# Tuning a minibinder against AlgF

The target is AlgF, a bacterial protein of alginate biosynthesis.

Target sequence: MKRALLGLFAALPLGQALAAEIPLYPTGPSEDSAFLRFFNAGETPLELNAANGASLRLEGEQRASDFLTVPAGKPIQGSLKQGDAQQALDVSVEPGEFATVVGLGNGKELRLLTLREQPDDFNALKASLAFYSLDGSCANAGLQAAGRNVDIFKDVAEGSLQRRSINPLKLSVQLRCGGAAVGQPLDLGQLAAGQRYTLFLVPSAQGPRLFQALDNLAN

Starting minibinder, 63 residues: NKLTPLESFRRMPIAILRARRRSLGIDSPEWQKMKADFKRQYELAKEAEERGDDSYLDEDDDI

The predicted pose of the binder on its target:
């Protein structure tokens, strides 16, 4: 079984032209693009095999891929495998849309879920934090700023997401399920102005947990 | 391969502008607003980086 961690949909080498300063407005080709990442919400490695032969393995600290640039409006096809379970990948992403395909599974069963954002607001002086709710055992999923009893997100339904701007400060967060604190606070460190972050709420052997990722474009 | 914070900030808005240029149209109010908003935010970030602005907690109760 062969794996290539890079080159998913790699018929065109995108992003290699960043040797010069990019202008404030685009001057290049006007092809429609979309953005697609993969996330493993389970503890068993998730393997993607795209129809074009590219592959990707998500586990451990690399549970979230970067956002890959893909052709907008075209089906992205392949398979996702986790242990003994497999699901067909068949997803299309709209121009400028950021989609996350989530593998929810335990190595014996695998379910795919796609969460989508259309980013249209940029704040260079604040951080942007999203909460992706992927564990239905966490009733009324929410996040508080640890030690301040201040809600950042409340009542985020399973299979949905919320996103908001946060001041670029040092932040620790506390997951809450059913009105109760779950697990230890997660230290996000110093949030950077102009950066976008995602917190994934995932099931685990020890109950609902958070996984932090930066919303990076692959290159 | 290392980007400064300002360079990192620019990548996503530029990608989105390019990605929607054809579907929205360069003359559309929507695309022009996105472009203008990005330019404004870039200048704010550039000024903040040059001054070394402190990040204060503001009056927001949720941070």
């Amino acid at each position: 079984m062969k794996r290539a961690l890079l080159g998913l949909f790699a018929a065109l080498p995108l992003g290699q032209a960043l040797a010069a300063e990019i202008p404030l407005y685009p001057t290049g080709p006007s092809e429609d693009s979309a953005f697609l990442r993969f996330f493993n919400a389970g503890e068993t490695p998730l393997e993607l095999n795209a129809a074009n032969g590219a592959s990707l393995r998500l586990e451990g600290e690399q549970r979230a891929s970067d956002f890959l640039t893909v052709p907008a409006g075209k089906p992205i096809q392949g398979s996702l495998k986790q242990g003994d379970a497999q699901q067909a990948l068949d997803v299309s992403v709209e121009p400028g849309e950021f989609a996350t395909v989530v593998g929810l599974g335990n190595g014996k069963e695998l379910r795919l879920l796609t969460l989508r954002e259309q980013p249209d607001d940029f704040n260079a002086l604040k951080a942007s934090l999203a909460f992706y709710s992927l564990d239905g055992s966490c009733a009324n999923a929410g996040l508080q700023a640890a030690g301040r009893n201040v809600d950042i997100f409340k009542d985020v339904a399973e299979g949905s997401l919320q996103r908001r701007s946060i001041n670029p400060l040092k932040l620790s967060v506390q997951l809450r399920c059913g009105g109760a604190a779950v697990g230890q606070p997660l230290d996000l460190g110093q949030l950077a102005a102009g950066q976008r972050y995602t917190l994934f709420l995932v099931p685990s052997a020890q109950g609902p947990r958070l996984f932090q990722a930066l919303d990076n474009l692959a290159n | 391969n290392k980007l400064t914070p300002l360079e990192s900030f620019r990548r996503m808005p530029i990608a989105i502008l390019r990605a929607r240029r054809r579907s929205l149209g360069i003359d559309s109010p929507e695309w022009q607003k996105m472009k203008a908003d990005f330019k404004r935010q870039y200048e704010l970030a550039k000024e903040a980086e040059e001054r070394g602005d402190d990040s204060y907690l503001d009056e927001d109760d949720d941070i």

The site combines strands and loops. The binder's first helix lies across target Phe35, Phe98 and Phe122, the following loop meets target Ser30 and Asp32, and the tail reaches target Arg148. All structures and outcomes here are computed predictions, and none has been measured.

Each mutant is compared with the working design, the best so far. Substitutions are always in the binder, and the residues they contact are the target's.

## Mutant 1

Ile16Val + Arg22Phe + Asp60Ser ranks worse than the start. The binder repositions: Val16 trades target Phe98 for Arg196, and Phe22 lies against Pro95 and Gly96 instead of Ser30 and Asp32. Ser60 cannot keep the salt bridge to target Lys126, a possible cost, though no substitution is isolated.

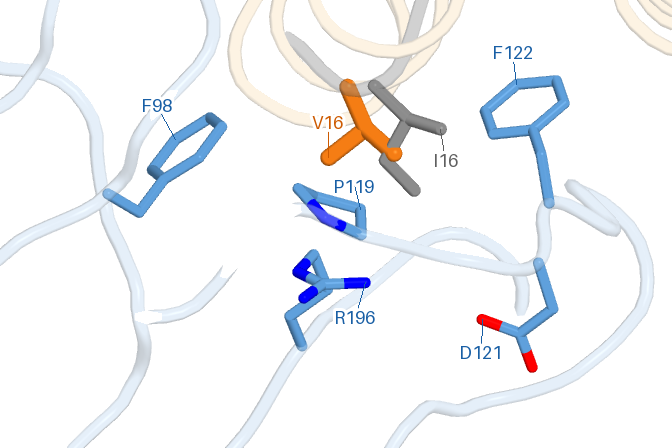
Ile16Val near target Phe98, Pro119, Phe122 and Arg196, with the old side chain gray, the new one orange and target residues blue. Throughout, dashed lines are the polar contacts of just the one model drawn; the text counts only contacts that most of the models share.

## Mutant 2

Arg21Met + Tyr42Phe ranks far worse. The model cannot place this mutant reliably. Neither original residue touches the target consistently, so the contacts do not explain the result.

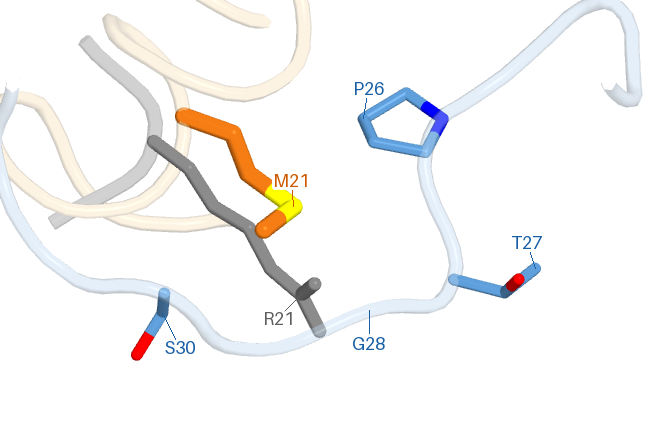
Arg21Met beside target Pro26, Thr27, Gly28 and Ser30.

## Mutant 3

Leu44Asn + Asp61Ser gives a predicted loss. The binder moves, and position 61 goes from grazing target Arg148 to resting against Asn167. Asn44 still meets target Leu125, but a polar amide is probably a poorer partner for it than leucine.

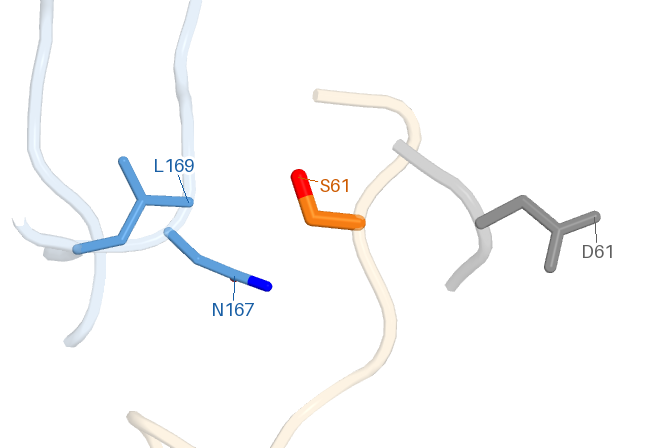
Asp61Ser near target Asn167 and Leu169.

## Mutant 4

With Ile14Leu + Phe38Ala, the design ranks worse. Position 14 has no lasting contact either way. Ala38 loses the ring that lay against target Phe122, plausibly loosening the hydrophobic cluster. The binder settles differently, and its Leu44 leaves target Leu125.

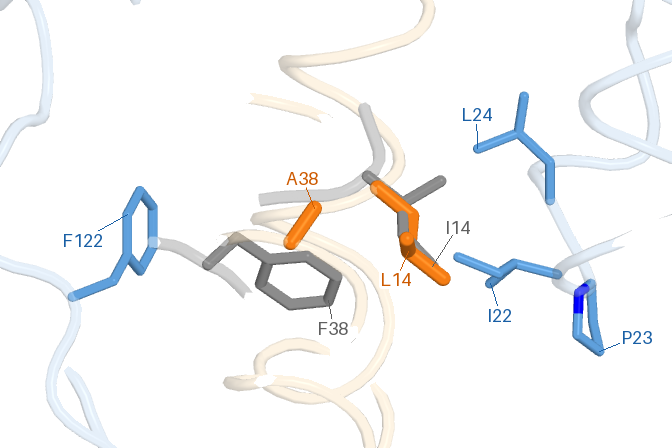
Ile14Leu and Phe38Ala with target Ile22, Pro23, Leu24 and Phe122.

## Mutant 5

Pro5Ile + Phe9Leu brings a large predicted loss, leaving no trustworthy model of the complex. Binder Pro5 only brushes target Gln195, whereas Phe9 nestles against Phe122, Ala124 and Gly194. Losing that broad ring is the likelier cause.

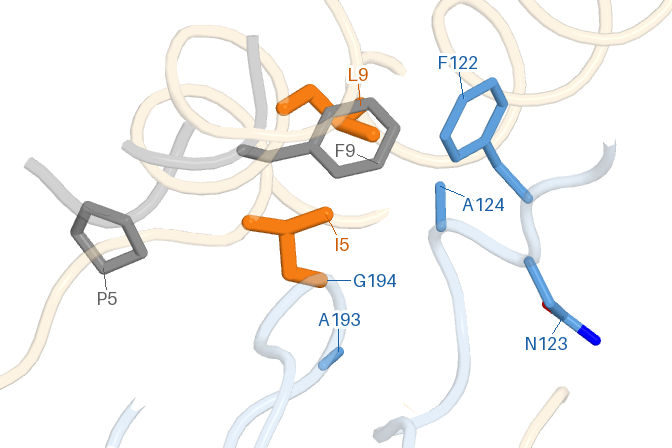
Pro5Ile and Phe9Leu near target Phe122, Ala124 and Gly194.

## Mutant 6

Arg11Lys + Ile16Val + Arg22Phe ranks better and becomes the working design. Lys11 loses arginine's hydrogen bond to the target Leu217 backbone, while Val16 keeps Phe98 and Phe122. Phe22 lies along target Ser30, Glu31 and Asp32, and binder residues 21 to 23 now hydrogen-bond to Asp32, which may anchor the loop.

Mutant 1 shares Val16 and Phe22, so the difference comes from adding Lys11, keeping Asp60, or both.

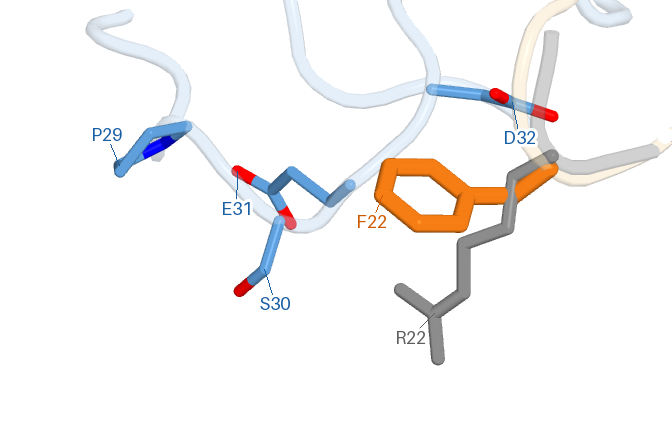
Arg22Phe against target Pro29, Ser30, Glu31 and Asp32.

## Mutant 7

Phe9Met + Lys11His ranks worse. Position 11 remains marginal, but in the altered binding position Met9 keeps only target Ala124, losing Phe122, Asn123 and Gly194. Together with mutant 5, this suggests that hydrophobicity alone cannot replace the flat ring.

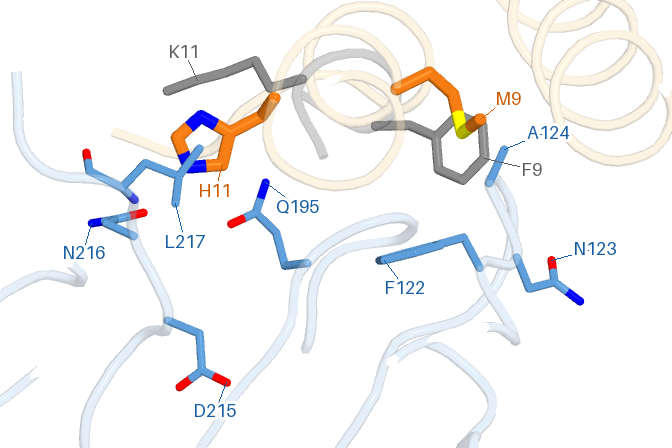
Phe9Met and Lys11His near target Phe122, Ala124 and Leu217.

## Mutant 8

For Pro5Asn + Ser23Tyr, the predicted loss is large. Asn5 gives up only a glancing contact. Tyr23 abandons serine's hydrogen bonds to target Asp32 and reaches the Pro95 backbone, Gly96 and Gln118. Its bulk may be what displaces the binder, whose Phe9 and Met12 both leave target Phe122.

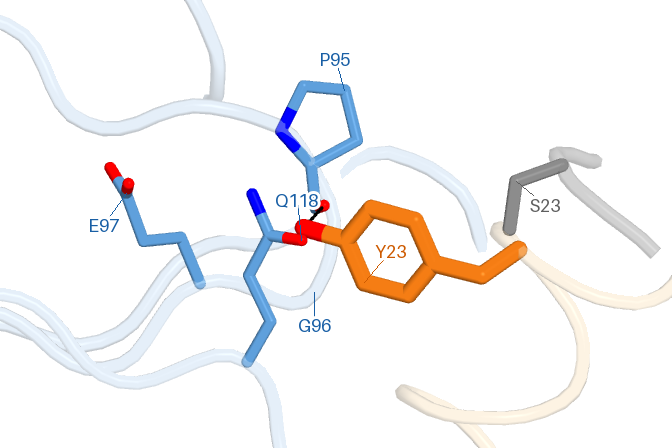
Ser23Tyr near target Pro95, Gly96 and Gln118.

## Mutant 9

Asn1Phe + Ser8Gln ranks far worse, and its placement on AlgF is uncertain. Binder Asn1 has no regular partner and Ser8 only skims target Gln195, so the old contacts offer little explanation.

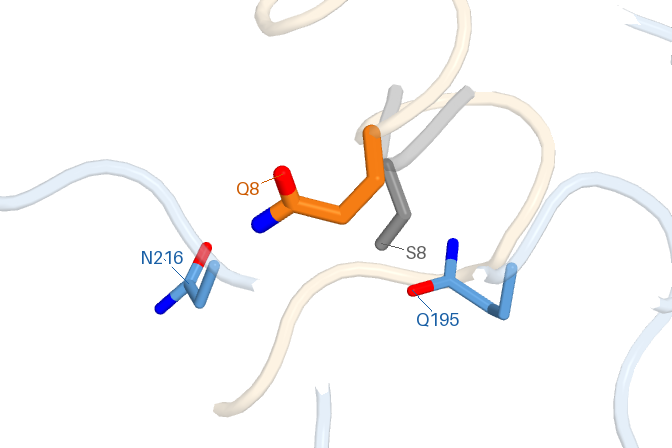
Ser8Gln beside target Gln195 and Asn216.

## Mutant 10

Arg20Tyr + Asp62Lys + Ile63Val produces a large predicted loss, with no dependable binding arrangement. Beforehand, binder Arg20 rests against target Pro95 and Gly96, and Ile63 against Ala145 and Ile166. Lys62 brings positive charge where aspartate grazed target Arg148, so repulsion is possible, but any of these substitutions could be responsible.

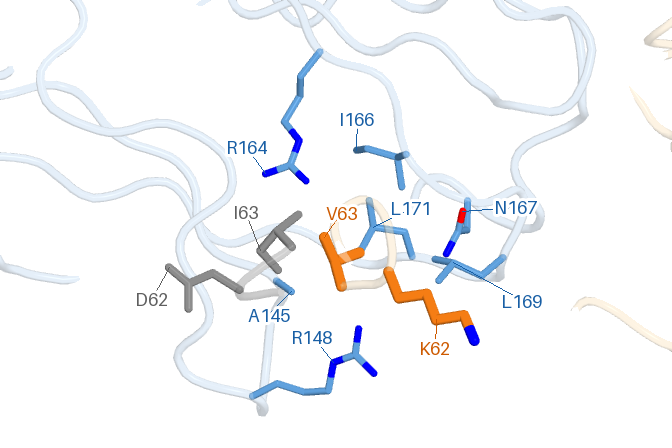
Asp62Lys and Ile63Val near target Ala145, Arg148 and Ile166.

## Mutant 11

Asp61Thr + Ile63Ser ranks far worse. Position 61 has no stable contact before or after, while the small, polar Ser63 lets go of target Ala145 and Ile166. The binder also moves, and its Ala19 leaves target Ser33 and Phe35. Losing the tail's hydrophobic contact, its negative charge or both may be the cause.

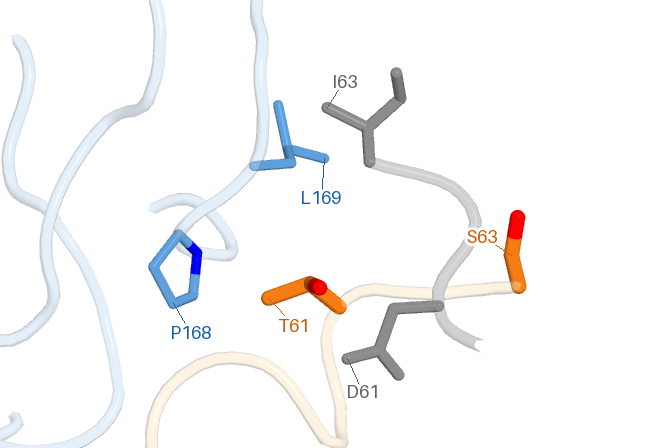
Asp61Thr and Ile63Ser near target Pro168 and Leu169.

## Mutant 12

Met12Thr + Phe22Asn is a predicted loss. The shorter Thr12 keeps target Phe98 and Phe122 but no longer reaches Asp215, Asn216 or Leu217. Asn22 hydrogen-bonds to the target Ser30 backbone, yet loses the ring's packing along Ser30 to Asp32. A new hydrogen bond evidently need not make up for lost surface.

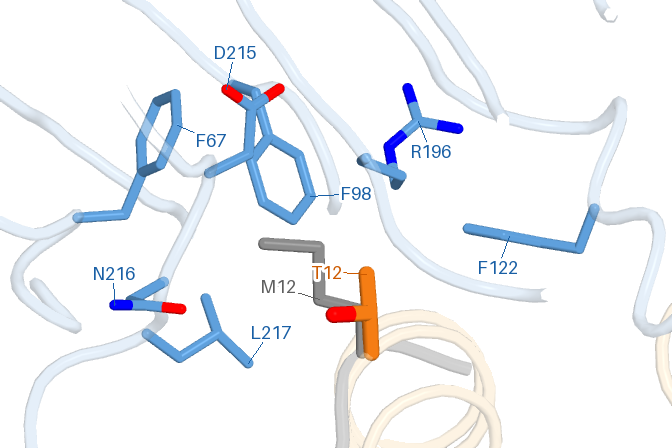
Met12Thr among target Phe98, Phe122, Asp215 and Leu217.

## Mutant 13

Met12Asp + Phe22His ranks far worse. His22 retains much of the loop contact, but Asp12 loses target Phe98 and only brushes Phe122 and Leu217. Putting a carboxylate into this hydrophobic patch, close to target Asp215, is probably the main penalty.

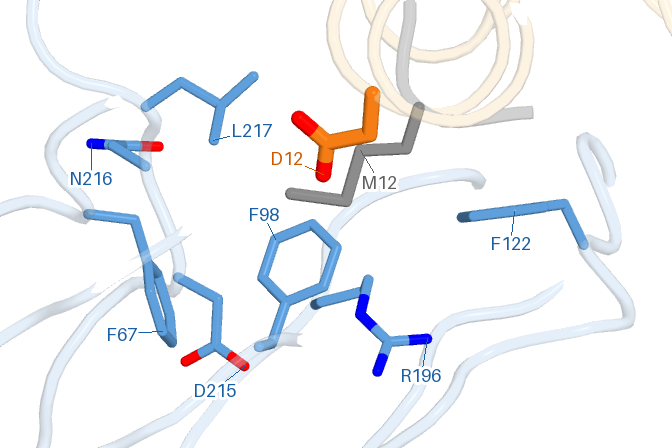
Met12Asp among target Phe98, Phe122, Arg196 and Asp215.

## Mutant 14

Pro13Gln + Ala45Gly yields a predicted gain and joins the working design. Gln13 meets target Phe122 as proline did, and position 45 still skims Ala124 and Leu125. Elsewhere, binder Lys11 gains a hydrogen bond to target Asn219, and Pro5 settles against Ala192. Glutamine supplies the backbone NH that proline lacks and may relax the first helix, although Gly45 could also contribute.

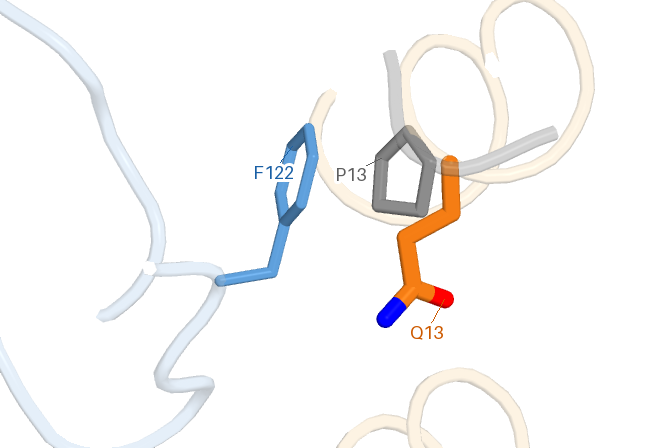
Pro13Gln beside target Phe122.

## Mutant 15

With Ala19Asn + Ser23Arg + Asp62Gln comes a large predicted loss. Position 62 keeps its faint contacts. Asn19 leaves target Ser33 and Phe35 for Pro95, while Arg23 loses the hydrogen bonds to Asp32 and merely grazes Gln118. As in mutant 8, larger side chains seem to fit this corner poorly.

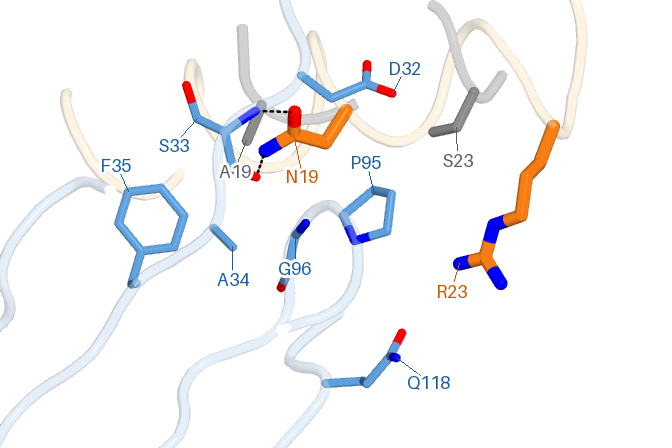
Ala19Asn and Ser23Arg near target Asp32, Ser33, Phe35 and Pro95.

## Mutant 16

Met12Thr + Ala19Gly ranks about the same, and the working design stays. Thr12 keeps target Phe98 and Phe122 while losing Arg196 and Leu217. Gly19 leaves Ser33 and Phe35 and forms a backbone hydrogen bond with target Gly96. Threonine is tolerated here, which points toward Asn22 as the problem in mutant 12, though the backgrounds differ.

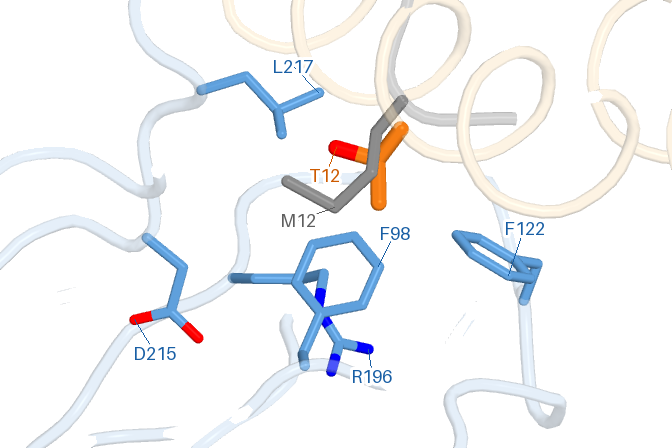
Met12Thr near target Phe98, Phe122, Arg196 and Leu217.

## The final design

The best design is mutant 14, carrying Arg11Lys + Pro13Gln + Ile16Val + Arg22Phe + Ala45Gly. It ranks far better than the start, and its interface is predicted with confidence.

Final sequence: NKLTPLESFRKMQIAVLRARRFSLGIDSPEWQKMKADFKRQYELGKEAEERGDDSYLDEDDDI

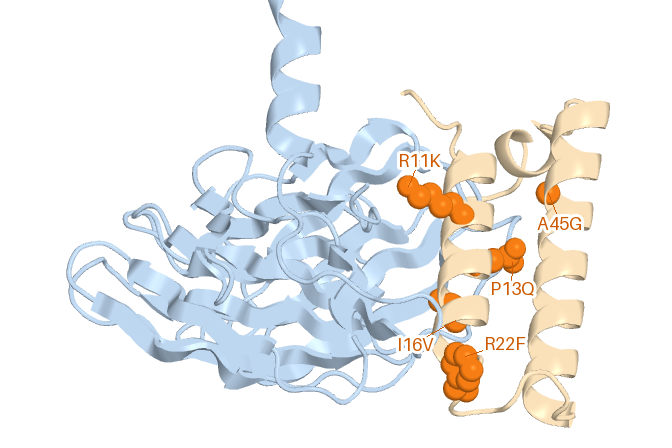
The final complex, with the target pale blue, the binder pale orange and side chains that differ from the start as orange spheres.

## What AlgF wants from a binder

The predictions favor a hydrophobic core around target Phe98 and Phe122, with aromatic rings at binder positions 9 and 38, methionine or threonine at 12, and a branched residue such as valine at 16. Glutamine at 13 is compatible with that core.

At the target's Ser30 to Phe35 segment, they favor a small residue at binder position 19, phenylalanine at 22 and serine at 23, with the loop hydrogen-bonded to target Asp32. In the tail, they favor keeping Ile63 and the acidic residues, of which Asp61 forms a salt bridge with target Arg148 in the final model.

The changes to avoid appear to be negative charge at binder position 12, bulk at 19 or 23, loss of the core rings and reduced acidity in the tail. Every mutant combines substitutions, so these preferences remain inferences.